Student: The site on this GIY-YIG domain-containing protein from Bacteroidales is crowded with lysines and arginines, alongside aromatic rings and glycine-rich loops. How does a small binder satisfy such mixed chemistry?

The target sequence is MKFNTIDDLKASGFEGFIPVAQLQTDSTAIPRTAGVYMVVYTGENIPEFLPCGTGGFFKGKDPNVSITELETNWVKNTCVVYIGKAGTTLRKRLNQYLKFGNRQNIGHWGGRYIWQIKNSGNLLLCWKPTPDEDPETVETALIARFKEQRGGHRPFANLKD

The starting minibinder is QHMTPEEAAHEYIDNVGTDTLVDRIYRETGIGASDDDDNEADNAALDRALAAEFDRAYDEANR

A model of the two together, with the target as the first chain:
Amino acid sequence: MKFNTIDDLKASGFEGFIPVAQLQTDSTAIPRTAGVYMVVYTGENIPEFLPCGTGGFFKGKDPNVSITELETNWVKNTCVVYIGKAGTTLRKRLNQYLKFGNRQNIGHWGGRYIWQIKNSGNLLLCWKPTPDEDPETVETALIARFKEQRGGHRPFANLKD
Amino acid sequence: QHMTPEEAAHEYIDNVGTDTLVDRIYRETGIGASDDDDNEADNAALDRALAAEFDRAYDEANR
């Protein structure tokens, strides 16, 4: 599997590719199945980063990091900025992620760097149902393949394996 | 290493991963089962369960 373009992701069975802002308003396109998901950046160059994004303050902690840290962590030559999974349903999980990214102070802290991308509402979400596989196993394999193709680097917003 | 309990709890959440914690909470308690966007009771229960995971990690680091 390649992570260069949206067409690469579609060829591997990913669906949706719907703007974050649209899904924050109406999430009914997201399947009610277990699976994996990706956050996609369609710009050709490193995005502008905001010193203060839209992520929530879980346990009162500021989710924002320095622009230098964001720039240092940016991974070139890929449209994929985050890989995640849902063992319950993609719709439930992504609704919580989107609430966090809309200033809700809830515990969906993972993948928070995307909320400092200027116009993060224009990022795309895509997903792949995994009815016959453990989503954690699929996610682990995706991250491993990403790292193999990117000099050992995880996706931009994946801070841990 | 001399992290504060708060720093250790946030690092715990980052190390395990929110997606994994939510799956574990569901598996152990059934909380987070509703895929109805408007199920405020289930949403609030999940929010409290994630906060409790943080509190447990905080208390562990503070021992």

Tutor: We can examine that through mutants of the parent, meaning the best design so far. Nothing here is measured: all structures and effects on binding are computed.

Student: Compare the aspartate 23 to proline mutant with the parent. Which is predicted to bind more tightly?

Tutor: The parent, by far. Asp23, in the binder's second helix, forms a salt bridge with target Arg93 and hydrogen-bonds to the backbone of target Gly87. Proline can do neither and probably distorts the helix. The mutant has no reliable modelled placement.

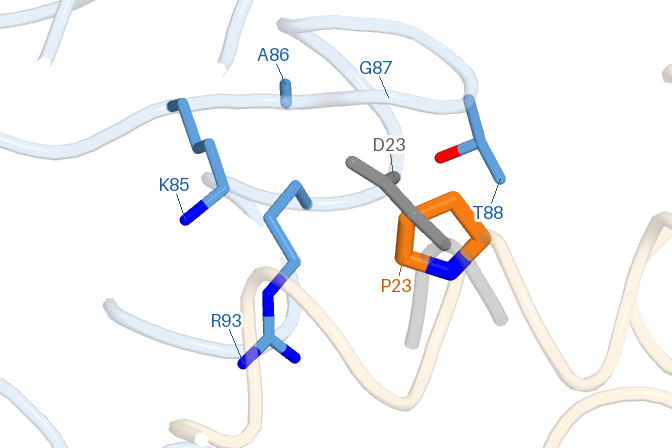
Aspartate 23 to proline near target Gly87 and Arg93, with the old side chain gray, the new one orange and target residues blue. The close-ups each come from a single predicted structure, whose polar contacts are dashed; the text follows the consensus of the predictions, so the two can differ.

Student: Would alanine 51 to serine, in the third helix, make predicted binding worse or better?

Tutor: Neither, so alanine stays. It only grazes target Phe58 and Lys59. Serine adds a hydrogen bond to Lys59, but a bond to a flexible, exposed lysine may be worth little more than the water it replaces.

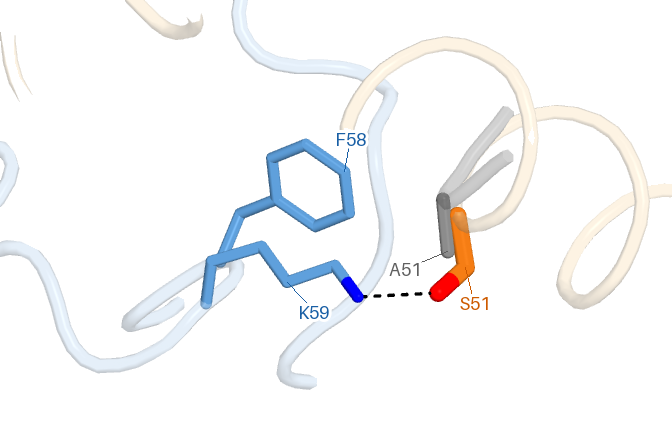
Alanine 51 to serine beside target Phe58 and Lys59.

Student: Is it true that leucine 50 to glutamate would leave binding unaffected?

Tutor: No, predicted binding drops sharply. Leu50 rests against target Gly107. Glutamate keeps that contact and gains a salt bridge with target Arg93, while the bonds around binder Thr18 rearrange. Putting a charge in a hydrophobic spot probably costs more than the bridge repays.

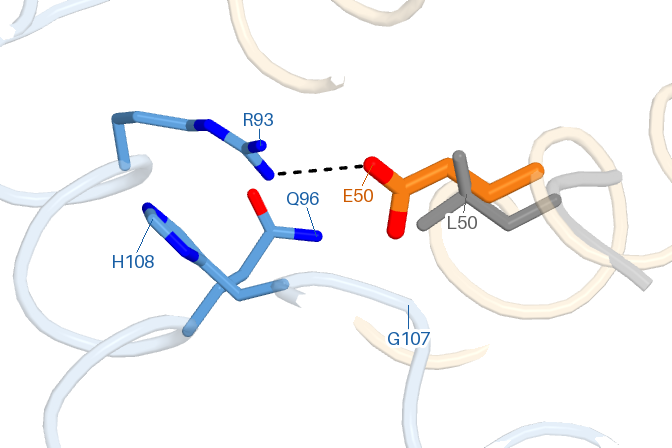
Leucine 50 to glutamate near target Arg93 and Gly107.

Student: Which does the model favor, the phenylalanine 54 to lysine mutant or the parent?

Tutor: The parent, by a wide margin. Phe54 lies against target Phe58 and Lys59, whereas the mutant finds no dependable binding position. Lysine removes a flat packing surface and probably brings its positive charge too near Lys59.

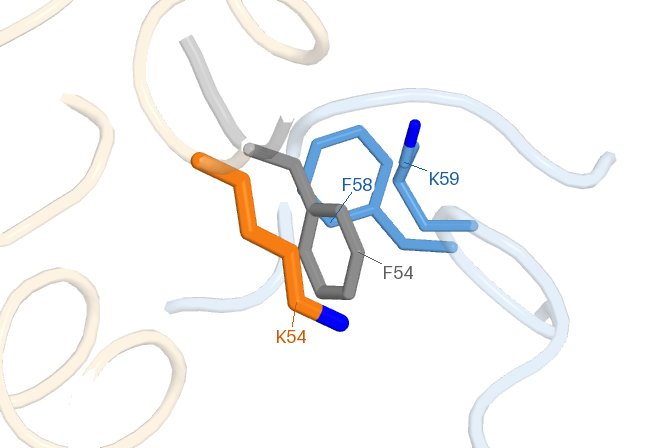
Phenylalanine 54 to lysine beside target Phe58 and Lys59.

Student: Would aspartate 19 to glutamate hurt or help?

Tutor: It is predicted to hurt. Asp19 hydrogen-bonds to target Tyr37 and the backbone of target Lys85, and pairs with target Arg93. Glutamate keeps the bonds to Tyr37 and Lys85, but both it and binder Asp23 lose their salt bridges to Arg93. The extra methylene seems too long for this network.

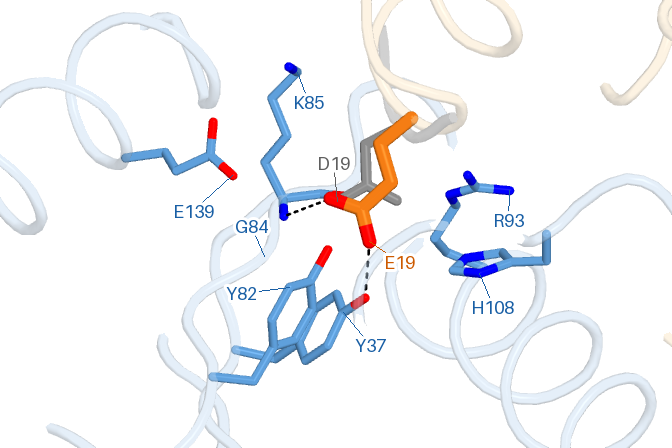
Aspartate 19 to glutamate among target Tyr37, Lys85 and Arg93.

Student: Would aspartate 47 to glutamine leave binding unchanged?

Tutor: No, predicted binding rises, and this becomes the parent. Asp47, in the third helix, simply touches target Ile106. Glutamine keeps that contact and hydrogen-bonds to the backbone of target Gly107. A longer, neutral amide plausibly suits this loop better, though contacts also shift elsewhere.

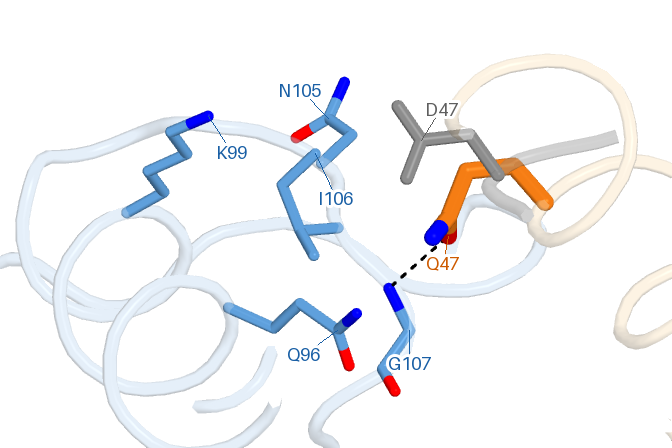
Aspartate 47 to glutamine beside target Ile106 and Gly107.

Student: Take histidine 10 to tyrosine, asparagine 15 to arginine and phenylalanine 54 to histidine together. Does the mutant or the parent bind more tightly?

Tutor: The mutant, by prediction, and all three substitutions carry forward. His10, in the first helix, touches target Lys59 and Lys61. Tyrosine nestles against target Phe58, Lys61 and Trp109 and hydrogen-bonds to the Phe58 backbone. Position 15 only brushes target Lys160 and Asp161 either way. His54 touches target Phe58 and Lys59, where this parent's phenylalanine touches just Lys59. This comparison cannot assign the credit.

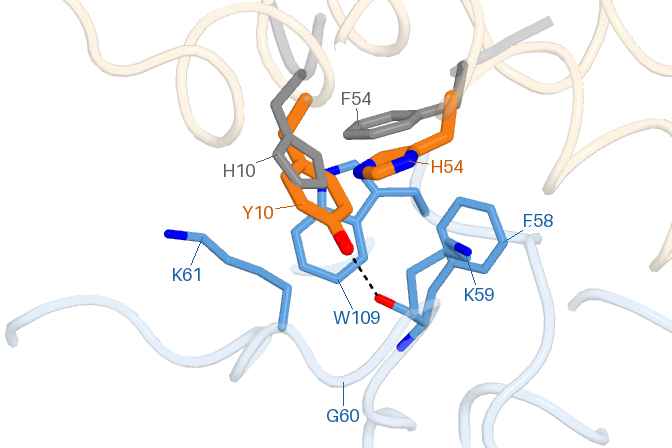
Histidine 10 to tyrosine and phenylalanine 54 to histidine near target Phe58, Lys59, Lys61 and Trp109.

Student: Would aspartate 42 to glutamate make the binder worse or better?

Tutor: Better, the model says, so it joins the parent. Asp42, in the third helix, pairs with target Lys92 in the starting design but has no consistent partner in the current parent. Glutamate restores that salt bridge, presumably through its longer reach. Binder Arg15 also settles against target Asp161.

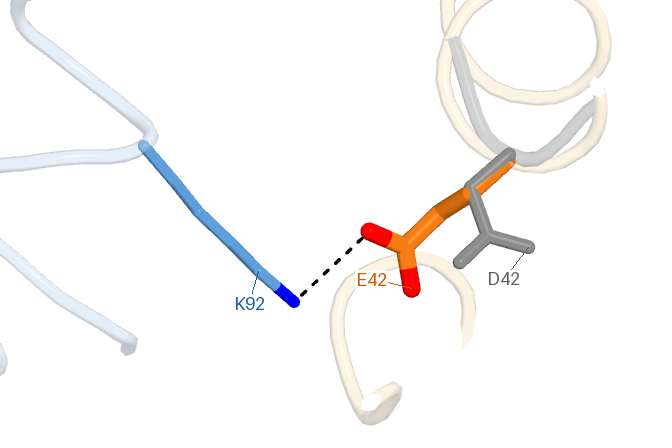
Aspartate 42 to glutamate beside target Lys92.

Student: Is binding indifferent to isoleucine 13 to leucine?

Tutor: Essentially yes, in the prediction, and isoleucine stays. From the first helix it touches target Phe58 and Trp109, while leucine touches only Phe58. Similar hydrophobic bulk appears to suffice.

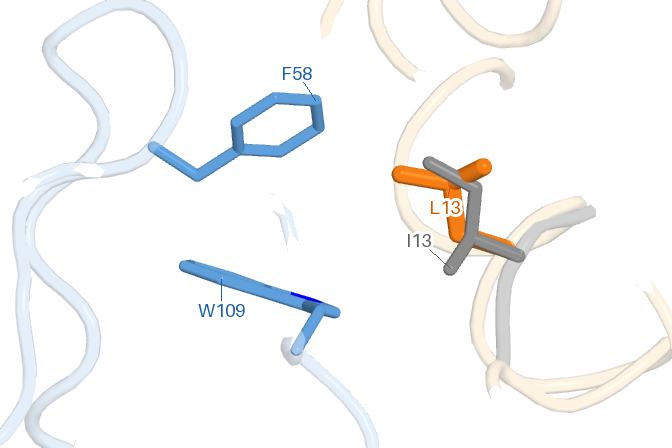
Isoleucine 13 to leucine beside target Phe58 and Trp109.

Student: How does a mutant with aspartate 23 to histidine, aspartate 37 to phenylalanine and glutamine 47 to histidine compare with the parent?

Tutor: Its predicted binding is far weaker. In the parent, Asp23 pairs with target Lys85 and Arg93, the loop residue Asp37 pairs with target Arg32 and Arg91, and Gln47 hydrogen-bonds to target Gln96 and Gly107. The mutant cannot be placed with confidence. Losing acids at so basic a surface is a likely cause, but no one substitution can be blamed.

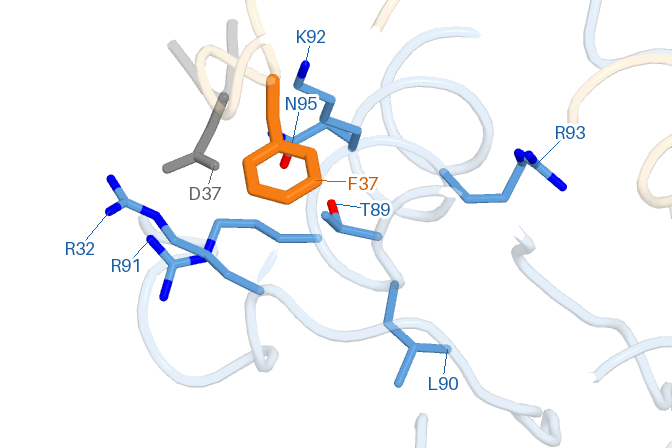
Aspartate 37 to phenylalanine near target Arg32 and Arg91, with the mutant laid onto the parent's pose.

Student: Would tyrosine 10 to glutamate weaken or strengthen binding?

Tutor: The model expects it to weaken binding. Glutamate gains a salt bridge with target Arg112 and a hydrogen bond to target Trp109, but gives up tyrosine's contacts with target Phe58 and Lys61. The ring's broad packing seems more valuable than another charge pair.

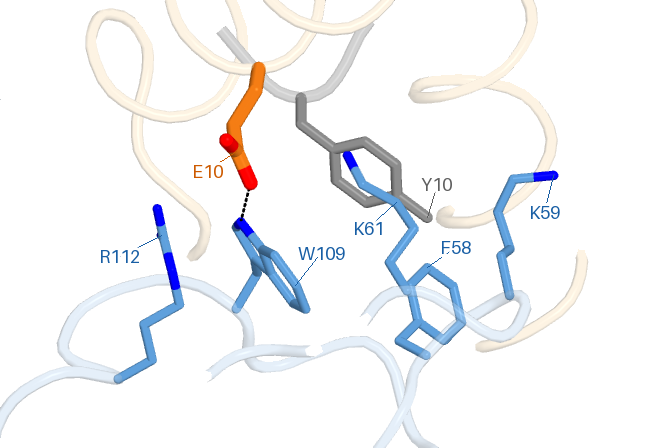
Tyrosine 10 to glutamate among target Phe58, Lys61, Trp109 and Arg112.

Student: Is it true that reverting histidine 54 to phenylalanine would make no difference?

Tutor: Yes, predicted binding is about the same, so histidine stays. Both rings lie against target Lys59, and phenylalanine also reaches target Phe58. This suggests that the earlier triple mutant owes its gain mainly to position 10 or 15.

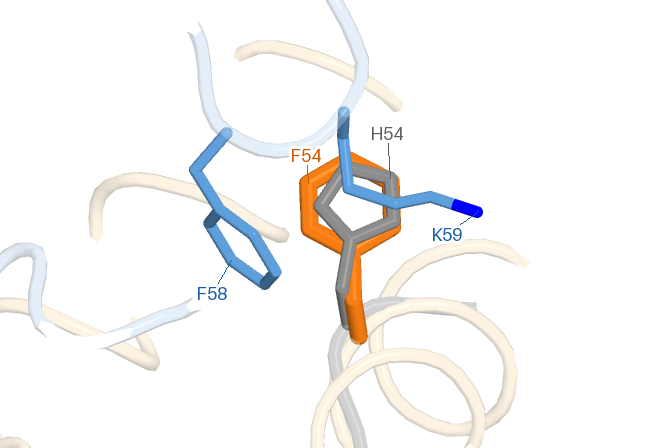
Histidine 54 to phenylalanine beside target Phe58 and Lys59.

Student: Between the isoleucine 13 to arginine mutant and the parent, which holds the target better?

Tutor: The parent is predicted to, by a long way. Isoleucine's fit against target Phe58 and Trp109 gives way to a complex too uncertain to interpret. A spot that accepts leucine probably cannot house a long, charged side chain.

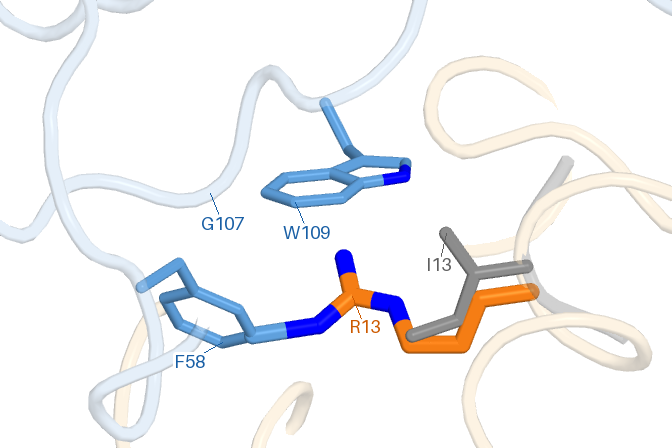
Isoleucine 13 to arginine near target Phe58 and Trp109.

Student: Would aspartate 14 to proline be worse or better?

Tutor: Much worse, by prediction. Asp14 forms a salt bridge with target Arg112 and touches target Leu159, while the mutant has no trustworthy pose. Proline removes the charge and may disrupt the first helix, and we cannot separate those effects.

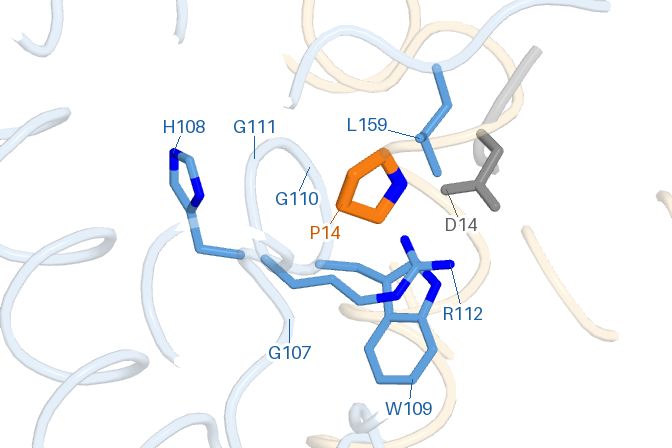
Aspartate 14 to proline near target Arg112 and Leu159, with the mutant laid onto the parent's pose.

Student: Would threonine 18 to tyrosine, tyrosine 26 to glutamine and glutamate 42 to tyrosine together leave binding unaffected?

Tutor: No, computed binding falls steeply. Thr18, in the second helix, hydrogen-bonds to the backbone of target Trp109 and Gly110. Tyrosine loses those bonds and lies against target Arg93, Gly107 and His108. Gln26 keeps the contact with target Thr88 and adds a hydrogen bond, while Tyr42 touches target Lys92 without a salt bridge. The lost bonds and bridge are plausible causes, but their shares are unknown.

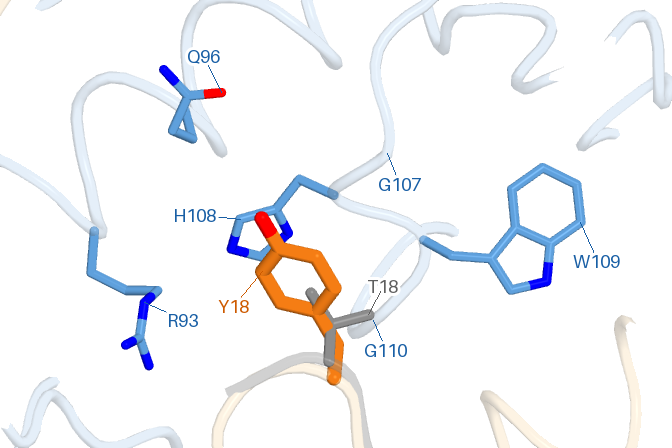
Threonine 18 to tyrosine near target Arg93, His108, Trp109 and Gly110.

Student: Compare tyrosine 26 to phenylalanine with the parent. Which binds more tightly?

Tutor: Neither; they look equivalent in the model, and tyrosine stays. Both rings rest on target Thr88 from the second helix, so the hydroxyl appears dispensable.

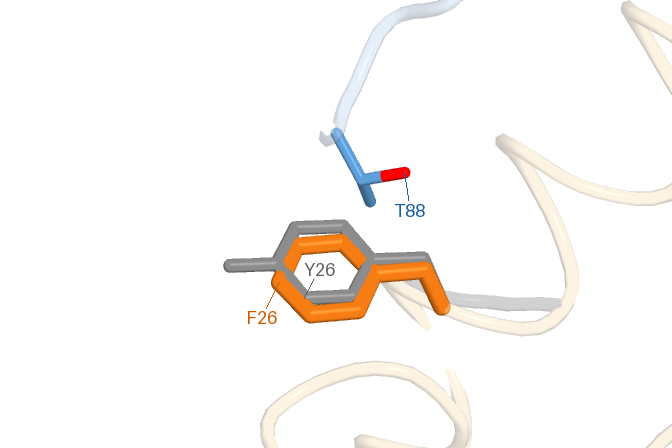
Tyrosine 26 to phenylalanine beside target Thr88.

Student: Which design comes out best overall?

Tutor: The one carrying Tyr10, Arg15, Glu42, Gln47 and His54. It is predicted to bind far better than the starting design, with a confidently modelled interface.

Its sequence is QHMTPEEAAYEYIDRVGTDTLVDRIYRETGIGASDDDDNEAENAALQRALAAEHDRAYDEANR

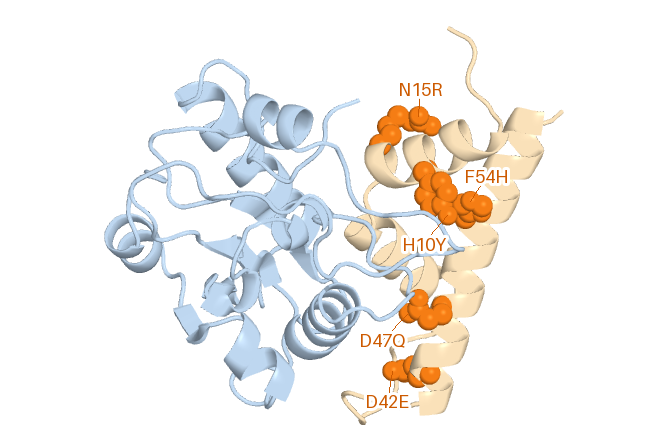
The whole final complex, with the target pale blue, the binder pale orange and side chains that differ from the start as orange spheres.

Student: So what does this target want from a binder?

Tutor: The predictions favor acids that fit their basic partners: the short Asp19 at target Arg93 and the longer Glu42 at target Lys92. Binder Asp14, Asp23 and Asp37 supply further salt bridges, though their charges are never tested in isolation. Along the target loop from Gly107 to Gly110, the favored design bonds to the backbone through the neutral Thr18 and Gln47.

Around target Phe58, Lys59 and Trp109, the predictions favor packing: tyrosine at binder position 10, isoleucine or leucine at 13, leucine at 50, and histidine or phenylalanine at 54. Position 26 accepts tyrosine or phenylalanine, and 51 alanine or serine. They disfavor proline at the helical positions 14 and 23, and charged side chains at 10, 13, 50 and 54, even where a new salt bridge forms.